The target is Killer suppression protein HigA, from Verrucomicrobiaceae.

Target sequence: MLVHFRNTKIEKEFSSEKELARAYGAEQGRILMRRVTELRAARCLAHLRLLPQLRAHELTGDRQGQISITVRHPHRLILLVAHEPEPHKADGGLDWEAVTEITIFEVVDYH

Starting antibody Fv, numbered sequentially along each chain: VH: EVQLVESGGGLVQPGGSLRLSCAASGFLDDDDQIHWVRQAPGKGLEWVASILVENGKASYADSVKGRFTISADTSKNTAYLQMNSLRAEDTAVYYCARLEAYYLGYWGQGTLVTVSS VL: DIQMTQSPSSLSASVGDRVTITCRASQSSNTLVAWYQQKPGKAPKLLIYSYDILESGVPSRFSGSRSGTDFTLTISSLQPEDFATYYCQQNYRYTVTFGQGTKVEIK

Folding the sequences together gives this model.
Amino acid sequence: MLVHFRNTKIEKEFSSEKELARAYGAEQGRILMRRVTELRAARCLAHLRLLPQLRAHELTGDRQGQISITVRHPHRLILLVAHEPEPHKADGGLDWEAVTEITIFEVVDYH
Amino acid sequence: EVQLVESGGGLVQPGGSLRLSCAASGFLDDDDQIHWVRQAPGKGLEWVASILVENGKASYADSVKGRFTISADTSKNTAYLQMNSLRAEDTAVYYCARLEAYYLGYWGQGTLVTVSS
Amino acid sequence: DIQMTQSPSSLSASVGDRVTITCRASQSSNTLVAWYQQKPGKAPKLLIYSYDILESGVPSRFSGSRSGTDFTLTISSLQPEDFATYYCQQNYRYTVTFGQGTKVEIK
């Protein structure tokens, strides 16, 4: 997929494994770099389900419409759908097969 | 660069057991998956088993389920394939491989297992 | 449930020939395909991932494509080092499925 970044700070952090390690620590940085590789290798959002350990899913409540994937516990990587308009199925749900662009939004402790 | 080295292959009688090892040159991260793929002489590739290092979640091909056990030891950067109740049809070169995103990007050299009387 | 039907099982070709190898997936949704090259006595080598992206160091004469559930590996001008067996592969959750292989031989 085409991977965008929320802002110039996040883009700098994700620019290399070294920068990720500086921002998030060595172990989390390696995992985050692996997630970027997986996101870029996927053709659409639906392909993240081929890696079930990512536990890719839509969030609700205050984070409605955001996508969460697993990184080093207890953190999650939060993604936004980078389409305007967002692709939906006939039933109104997000069309994961039609999502080909995402934005890396933040790394968050999910308590 | 990640390198994988298999060991523990050899000649064994039907009904016997062997334990294969797959040593990784780097650290195995919790999120790593190690796969075993075998190839019988003159045949194609057959996927055997996988393990997610973090939680030990293992999956097996139907042909080996109940007889083979995959495991990992992150302190030794090594994955293992315990093969029990071996049959002649288990004769193959056994490769370990590491999943890179969705694909097996890193392969070992293989270790030969021969099951024969 | 996922099956990969690879064809042909073998082919004979000359240096400079265009070679095509096809894999058909039994399921249409969420399909990612990789292609591997294997020479006798060696481990398989990843050539193409995500059905059309070349792995680093792979010559540009190799290409991949998709049409529905049909995936194609193409060698535009066969070289002596390309005589090998080729496998397609896809994932299903934690499991991996390979095609039966295609042996490319000298004519």

Every structure and effect on binding here was computed from a model's assessment of the interface, not measured.

The first variant, light N91L/Y94E, was predicted to strengthen binding and became the incumbent. Light N91 had grazed target L50, and the leucine brushed L51 too, plausibly a better match for these nonpolar neighbors. Glutamate kept the tyrosine's contact with target P52, while heavy E54 gained a salt bridge to target R55.

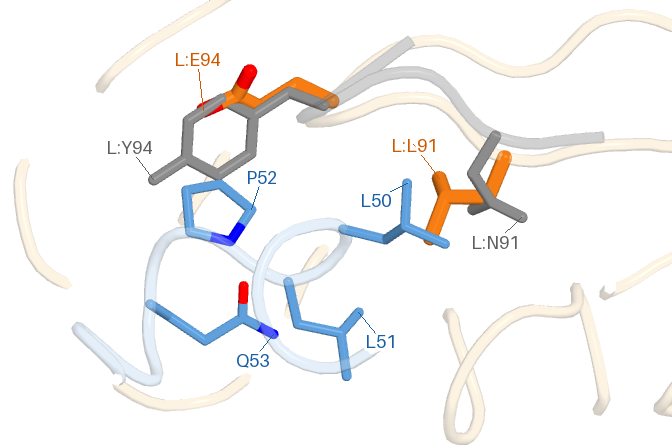
Light Y94E/N91L by target L50, L51, P52 and Q53, with old side chains gray, new ones orange and target residues blue. The close-ups each come from a single predicted structure, whose polar contacts are dashed; the text goes by what most predictions agree on, which may be fewer bonds.

Heavy D31W with light S50Y was predicted to impair binding severely, and the model could not place the antibody reliably. Heavy D31 had formed salt bridges with target R34 and R35, which tryptophan cannot do. Light S50 had hydrogen-bonded to the backbone of target A41, where a ring may not fit.

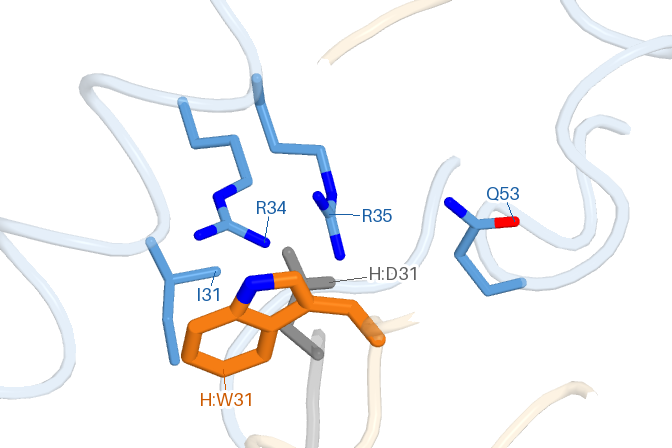
Heavy D31W near target I31, R34, R35 and Q53.

Pairing heavy A101P with light T31G was predicted to be very harmful, again leaving the pose uncertain. The alanine had rested against target E38, and the threonine had skimmed target R43 and H47. Proline restricts a backbone and glycine loosens it, so either might have disturbed its loop.

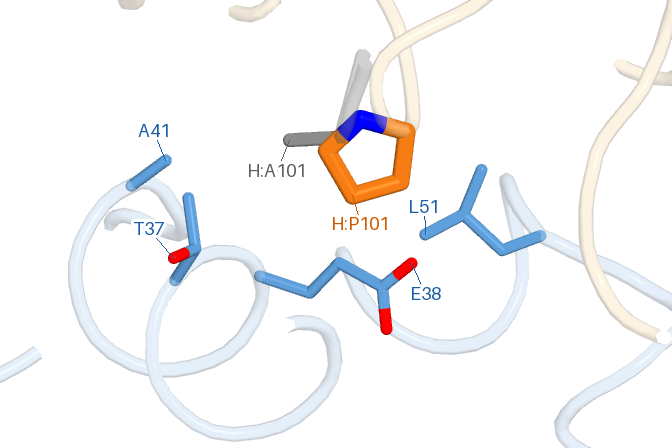
Heavy A101P, overlaid on the earlier pose, near target T37, E38, A41 and L51.

Heavy Y102F with light E94Y was predicted to improve binding, and both were carried forward. Without its hydroxyl, the heavy 102 ring lost a hydrogen bond to the backbone of target E38, but kept target A41, A42, L50 and L51 and added H47. That largely nonpolar patch may suit phenylalanine. The restored light Y94 still met target P52, and could share the credit.

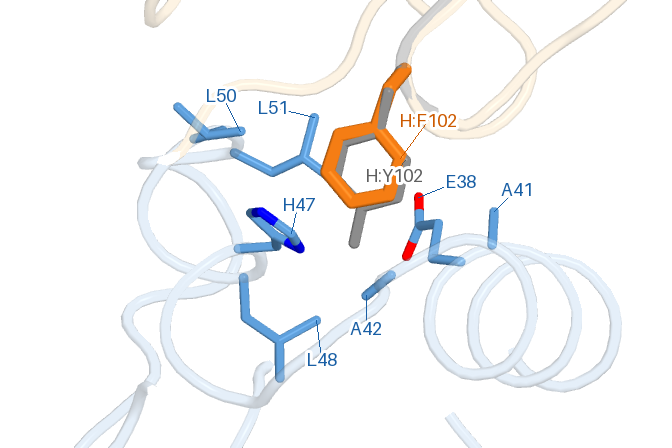
Heavy Y102F among target E38, A41, A42, H47, L48, L50 and L51.

Predicted binding weakened with heavy F102Y and light Y49L. Tyrosine regained its hydrogen bond to target E38 but gave up H47, while leucine lost the contact that light Y49, a framework residue, had made with target A41. The recovered bond apparently did not make up for the losses.

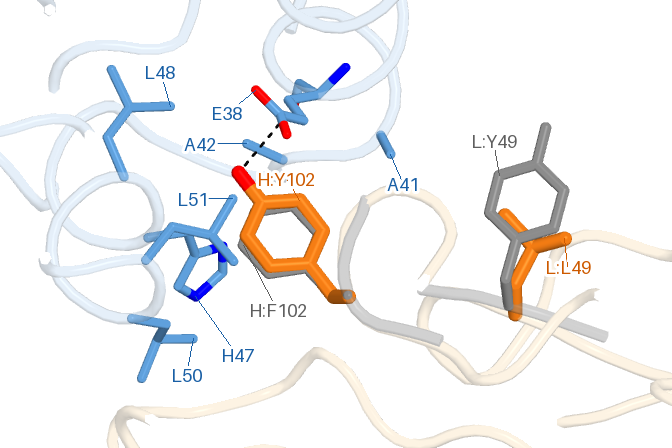
Heavy F102Y and light Y49L with target E38, A41, A42, H47, L48, L50 and L51.

Heavy F102V/Y103I was predicted to weaken binding sharply. Valine still reached target A41 and L51, but not A42, H47 or L50, suggesting it was too small for the patch. Neither residue at heavy 103 touched the target consistently.

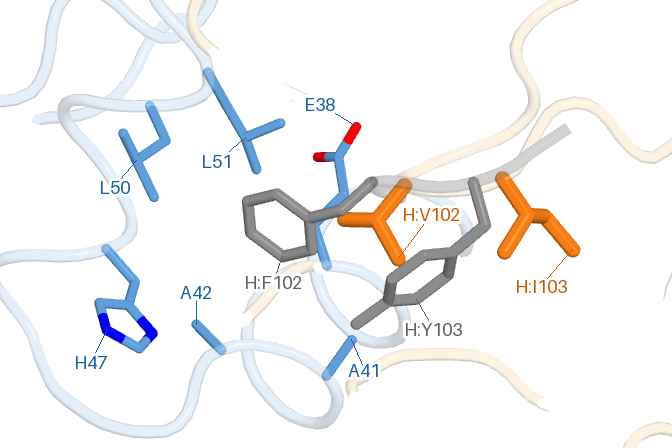
Heavy F102V/Y103I near target E38, A41, A42, H47, L50 and L51.

Light L32R/S50N was predicted to be very harmful and yielded no dependable pose. The leucine had lain against target H47 and L50, and arginine would bring positive charge to that spot, close to target R43. Asparagine may also have upset the serine's hydrogen bonds to target A41 and R43.

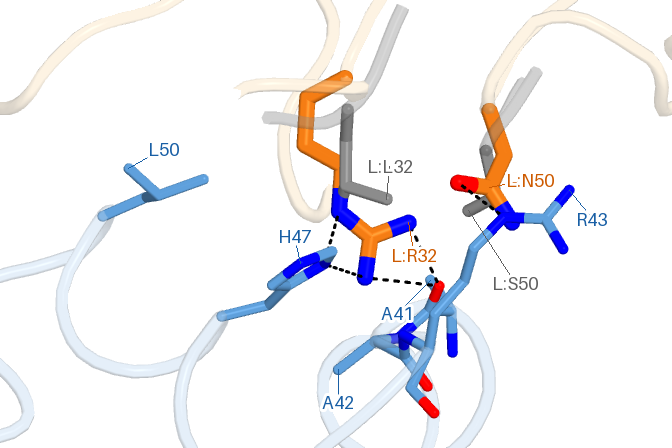
Light L32R/S50N beside target A41, A42, R43, H47 and L50.

Heavy D31A with light N30D was predicted to be harmless, but no advance, so the incumbent stayed. Alanine gave up the salt bridges to target R34 and R35, yet also removed a like charge near target E38. The new light aspartate sat unfavorably near target E97. Fresh salt bridges, from heavy D30 to target R30 and heavy E54 to target R55, may have compensated.

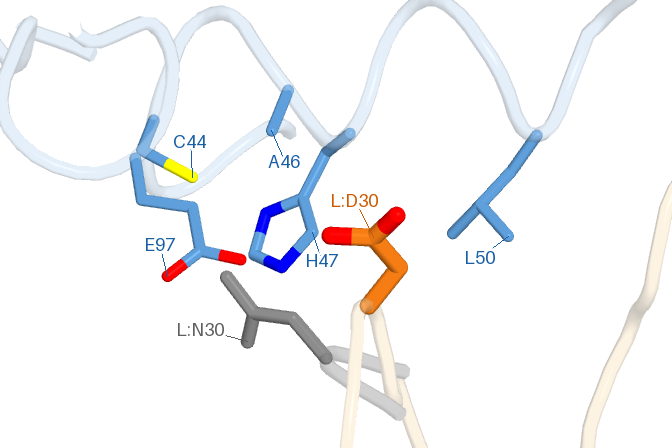
Light N30D near target C44, A46, H47, L50 and E97.

A large loss in predicted binding followed heavy F102E with light R93D, and no reliable pose emerged. Glutamate replaced the ring on the nonpolar patch, where burying a charge would probably be costly. Aspartate replaced an arginine that had leaned on target P52.

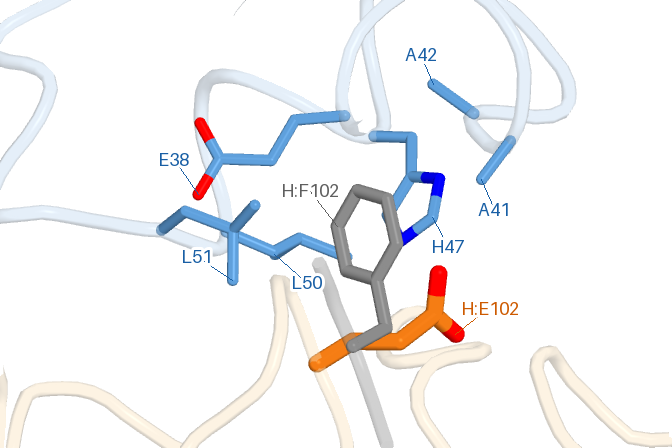
Heavy F102E among target E38, A41, A42, H47, L50 and L51.

Light L32R/R93L was predicted to impair binding greatly, with the antibody's placement unresolved. The original residues had touched target H47, L50 and P52. A second poor result involving light L32R cast suspicion on it, though it was never tried alone.

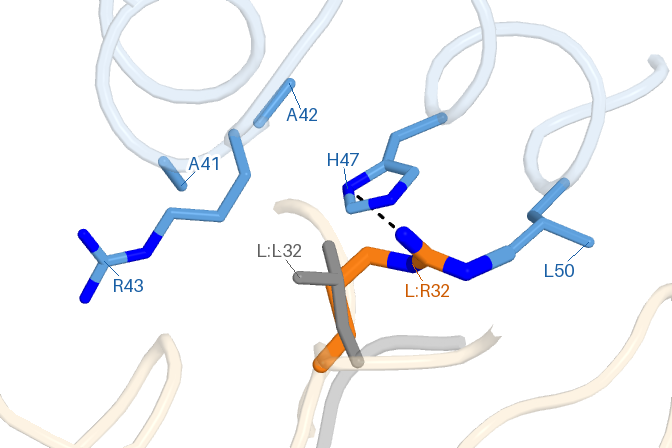
Light L32R beside target A41, A42, R43, H47 and L50.

With light N30S/D52N, predicted binding was essentially unchanged, and the incumbent held. Serine turned glancing contacts into hydrogen bonds with target H47 and E97, while light 52 traded its salt bridge to target R43 for a hydrogen bond. Gain and loss may have canceled.

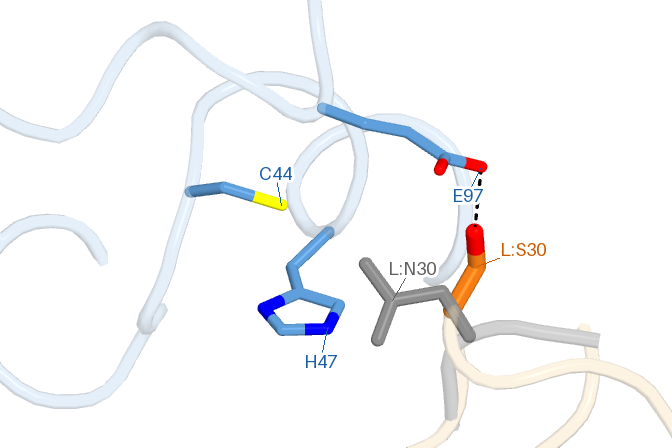
Light N30S with target C44, H47 and E97.

Light S50L/Y94H was predicted to weaken binding substantially. Leucine touched target H47 but lacked the serine's hydrogen bond to target A41, and histidine only skimmed target P52. Heavy F102 also lost target L50, and light L32 lost target H47, suggesting a wider disturbance.

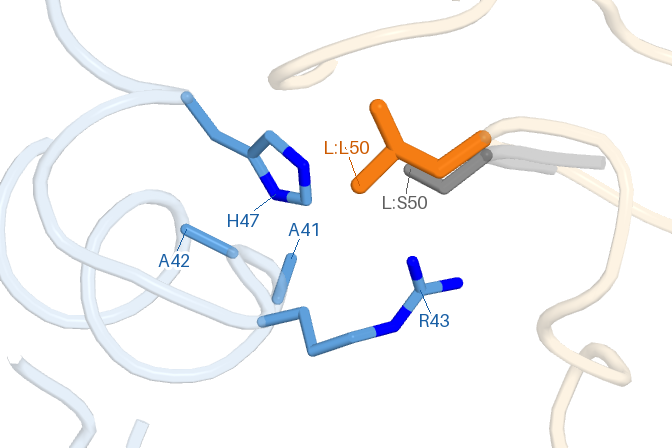
Light S50L near target A41, A42, R43 and H47, with the old binder overlaid on the new pose.

The combination of heavy A101M and light L91D was predicted to be very harmful, and its pose could not be trusted. Methionine needs more room than the alanine beside target E38, and aspartate put a charge where leucine had brushed target L50 and L51. Either could have been responsible.

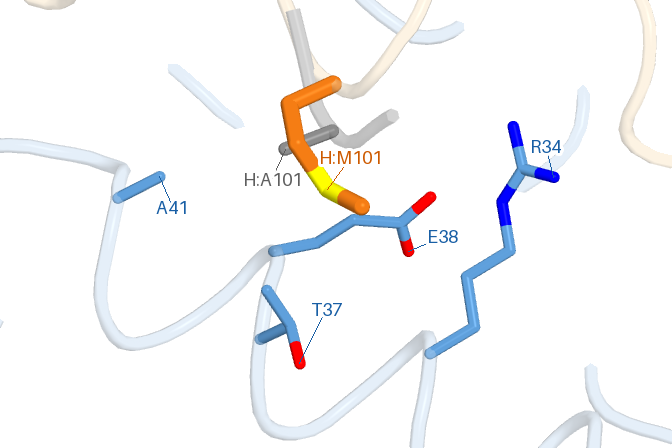
Heavy A101M near target R34, T37, E38 and A41.

Heavy L52F with light R93T was predicted to be helpful, making this variant the incumbent. Phenylalanine kept the contact with target Q53, perhaps offering it a broader surface. Threonine stayed against target P52 and added a backbone-to-backbone hydrogen bond with target L50. That bond had also appeared in some variants with arginine, so it did not require threonine.

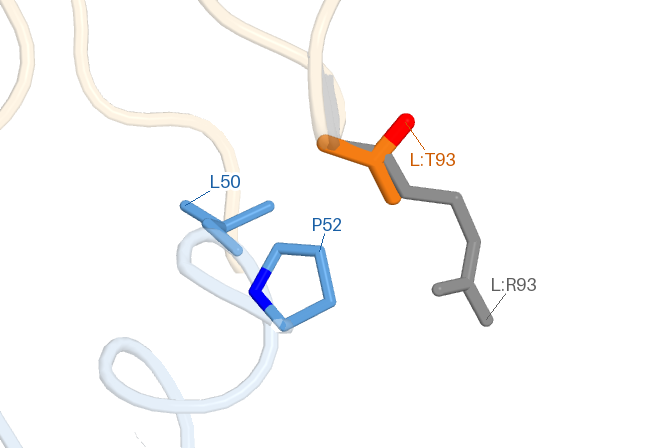
Light R93T beside target L50 and P52.

Heavy D32Y with light D52F made little difference to predicted binding and was not kept. The swaps removed salt bridges to target R34 and R43, respectively. However, heavy D29 took up a bridge to target R34 and the phenylalanine settled against target R43, which may have covered the losses.

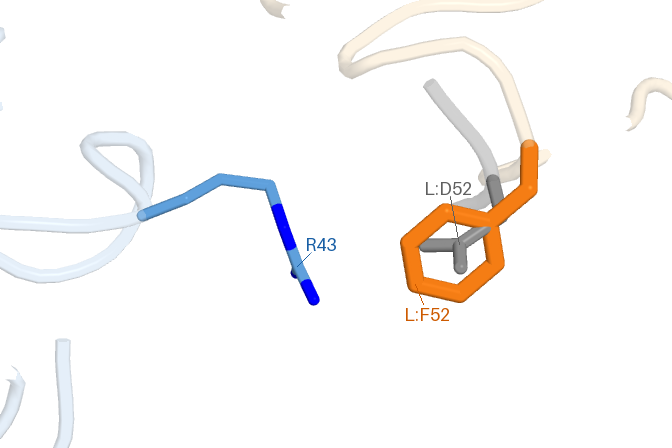
Light D52F next to target R43.

Heavy D29Q/A101R was predicted to impair binding severely. Glutamine replaced a salt bridge to target R30 with a hydrogen bond, and heavy F27 lost its contact with that arginine. Though opposite in charge to target E38, heavy R101 formed no bridge with it and lay against target T37 and A41, possibly for lack of room.

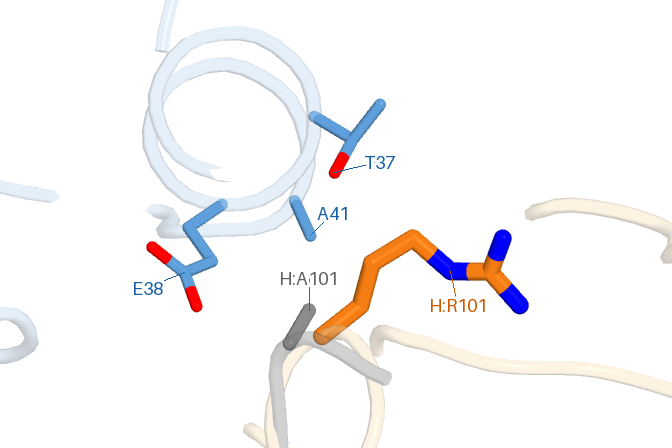
Heavy A101R near target T37, E38 and A41.

Predicted binding fell steeply with light N30H/S50L. Histidine lost the hydrogen bond that asparagine made to target E97 in this incumbent, and only grazed target L50. Leucine touched target A41 but made neither of the serine's hydrogen bonds, again hinting that light 50 needed to stay small.

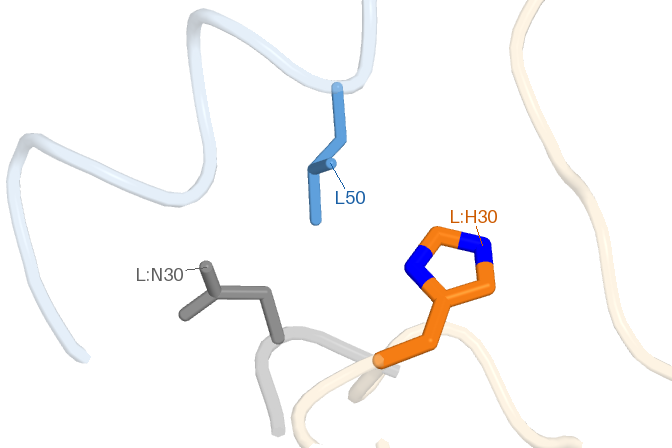
Light N30H near target L50, with the old binder overlaid on the new pose.

Heavy D30Y/G105I was predicted to weaken binding greatly. Tyrosine removed a like charge near target E27 and touched target I31, while heavy 105 had no lasting target contact before or after. These local changes do not explain the drop. Contacts with target R30, A41 and L50 were lost elsewhere, perhaps because replacing glycine reshaped its loop.

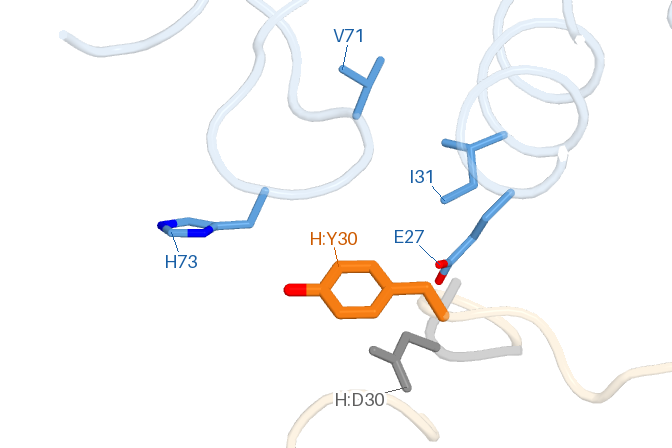
Heavy D30Y near target E27, I31, V71 and H73.

The best design carried heavy L52F/Y102F and light N91L/R93T. It had a confidently modelled interface and was predicted to bind far better than the start.

Final sequence: VH: EVQLVESGGGLVQPGGSLRLSCAASGFLDDDDQIHWVRQAPGKGLEWVASIFVENGKASYADSVKGRFTISADTSKNTAYLQMNSLRAEDTAVYYCARLEAFYLGYWGQGTLVTVSS VL: DIQMTQSPSSLSASVGDRVTITCRASQSSNTLVAWYQQKPGKAPKLLIYSYDILESGVPSRFSGSRSGTDFTLTISSLQPEDFATYYCQQLYTYTVTFGQGTKVEIK

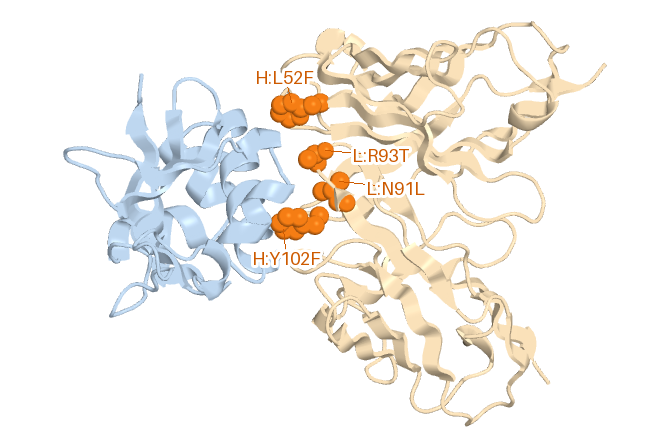
The final complex, with the target pale blue, the binder pale orange and side chains that differ from the start as orange spheres.

Because swaps always came in pairs, what this target wants remains an inference. The predictions favor a nonpolar center, with phenylalanine at heavy 102 covering target A41, A42, H47, L50 and L51, flanked by leucines at light 32 and 91 and tyrosine at light 49. They also favor phenylalanine at heavy 52 against target Q53, and threonine and tyrosine at light 93 and 94 against target P52. Small residues appear important at heavy 101 and light 50, since every variant replacing that alanine or serine fared much worse.

Around the edge, the predictions favor aspartates at heavy 29, 31 and 32 facing target R30, R34 and R35, and at light 52 facing target R43, although several of these salt bridges could be lost with little net effect. Asparagine or serine suited light 30, near target E97. The changes to avoid are charge in the nonpolar center, a small side chain at heavy 102, added bulk at heavy 101 or light 50, and possibly the loss of glycine at heavy 105.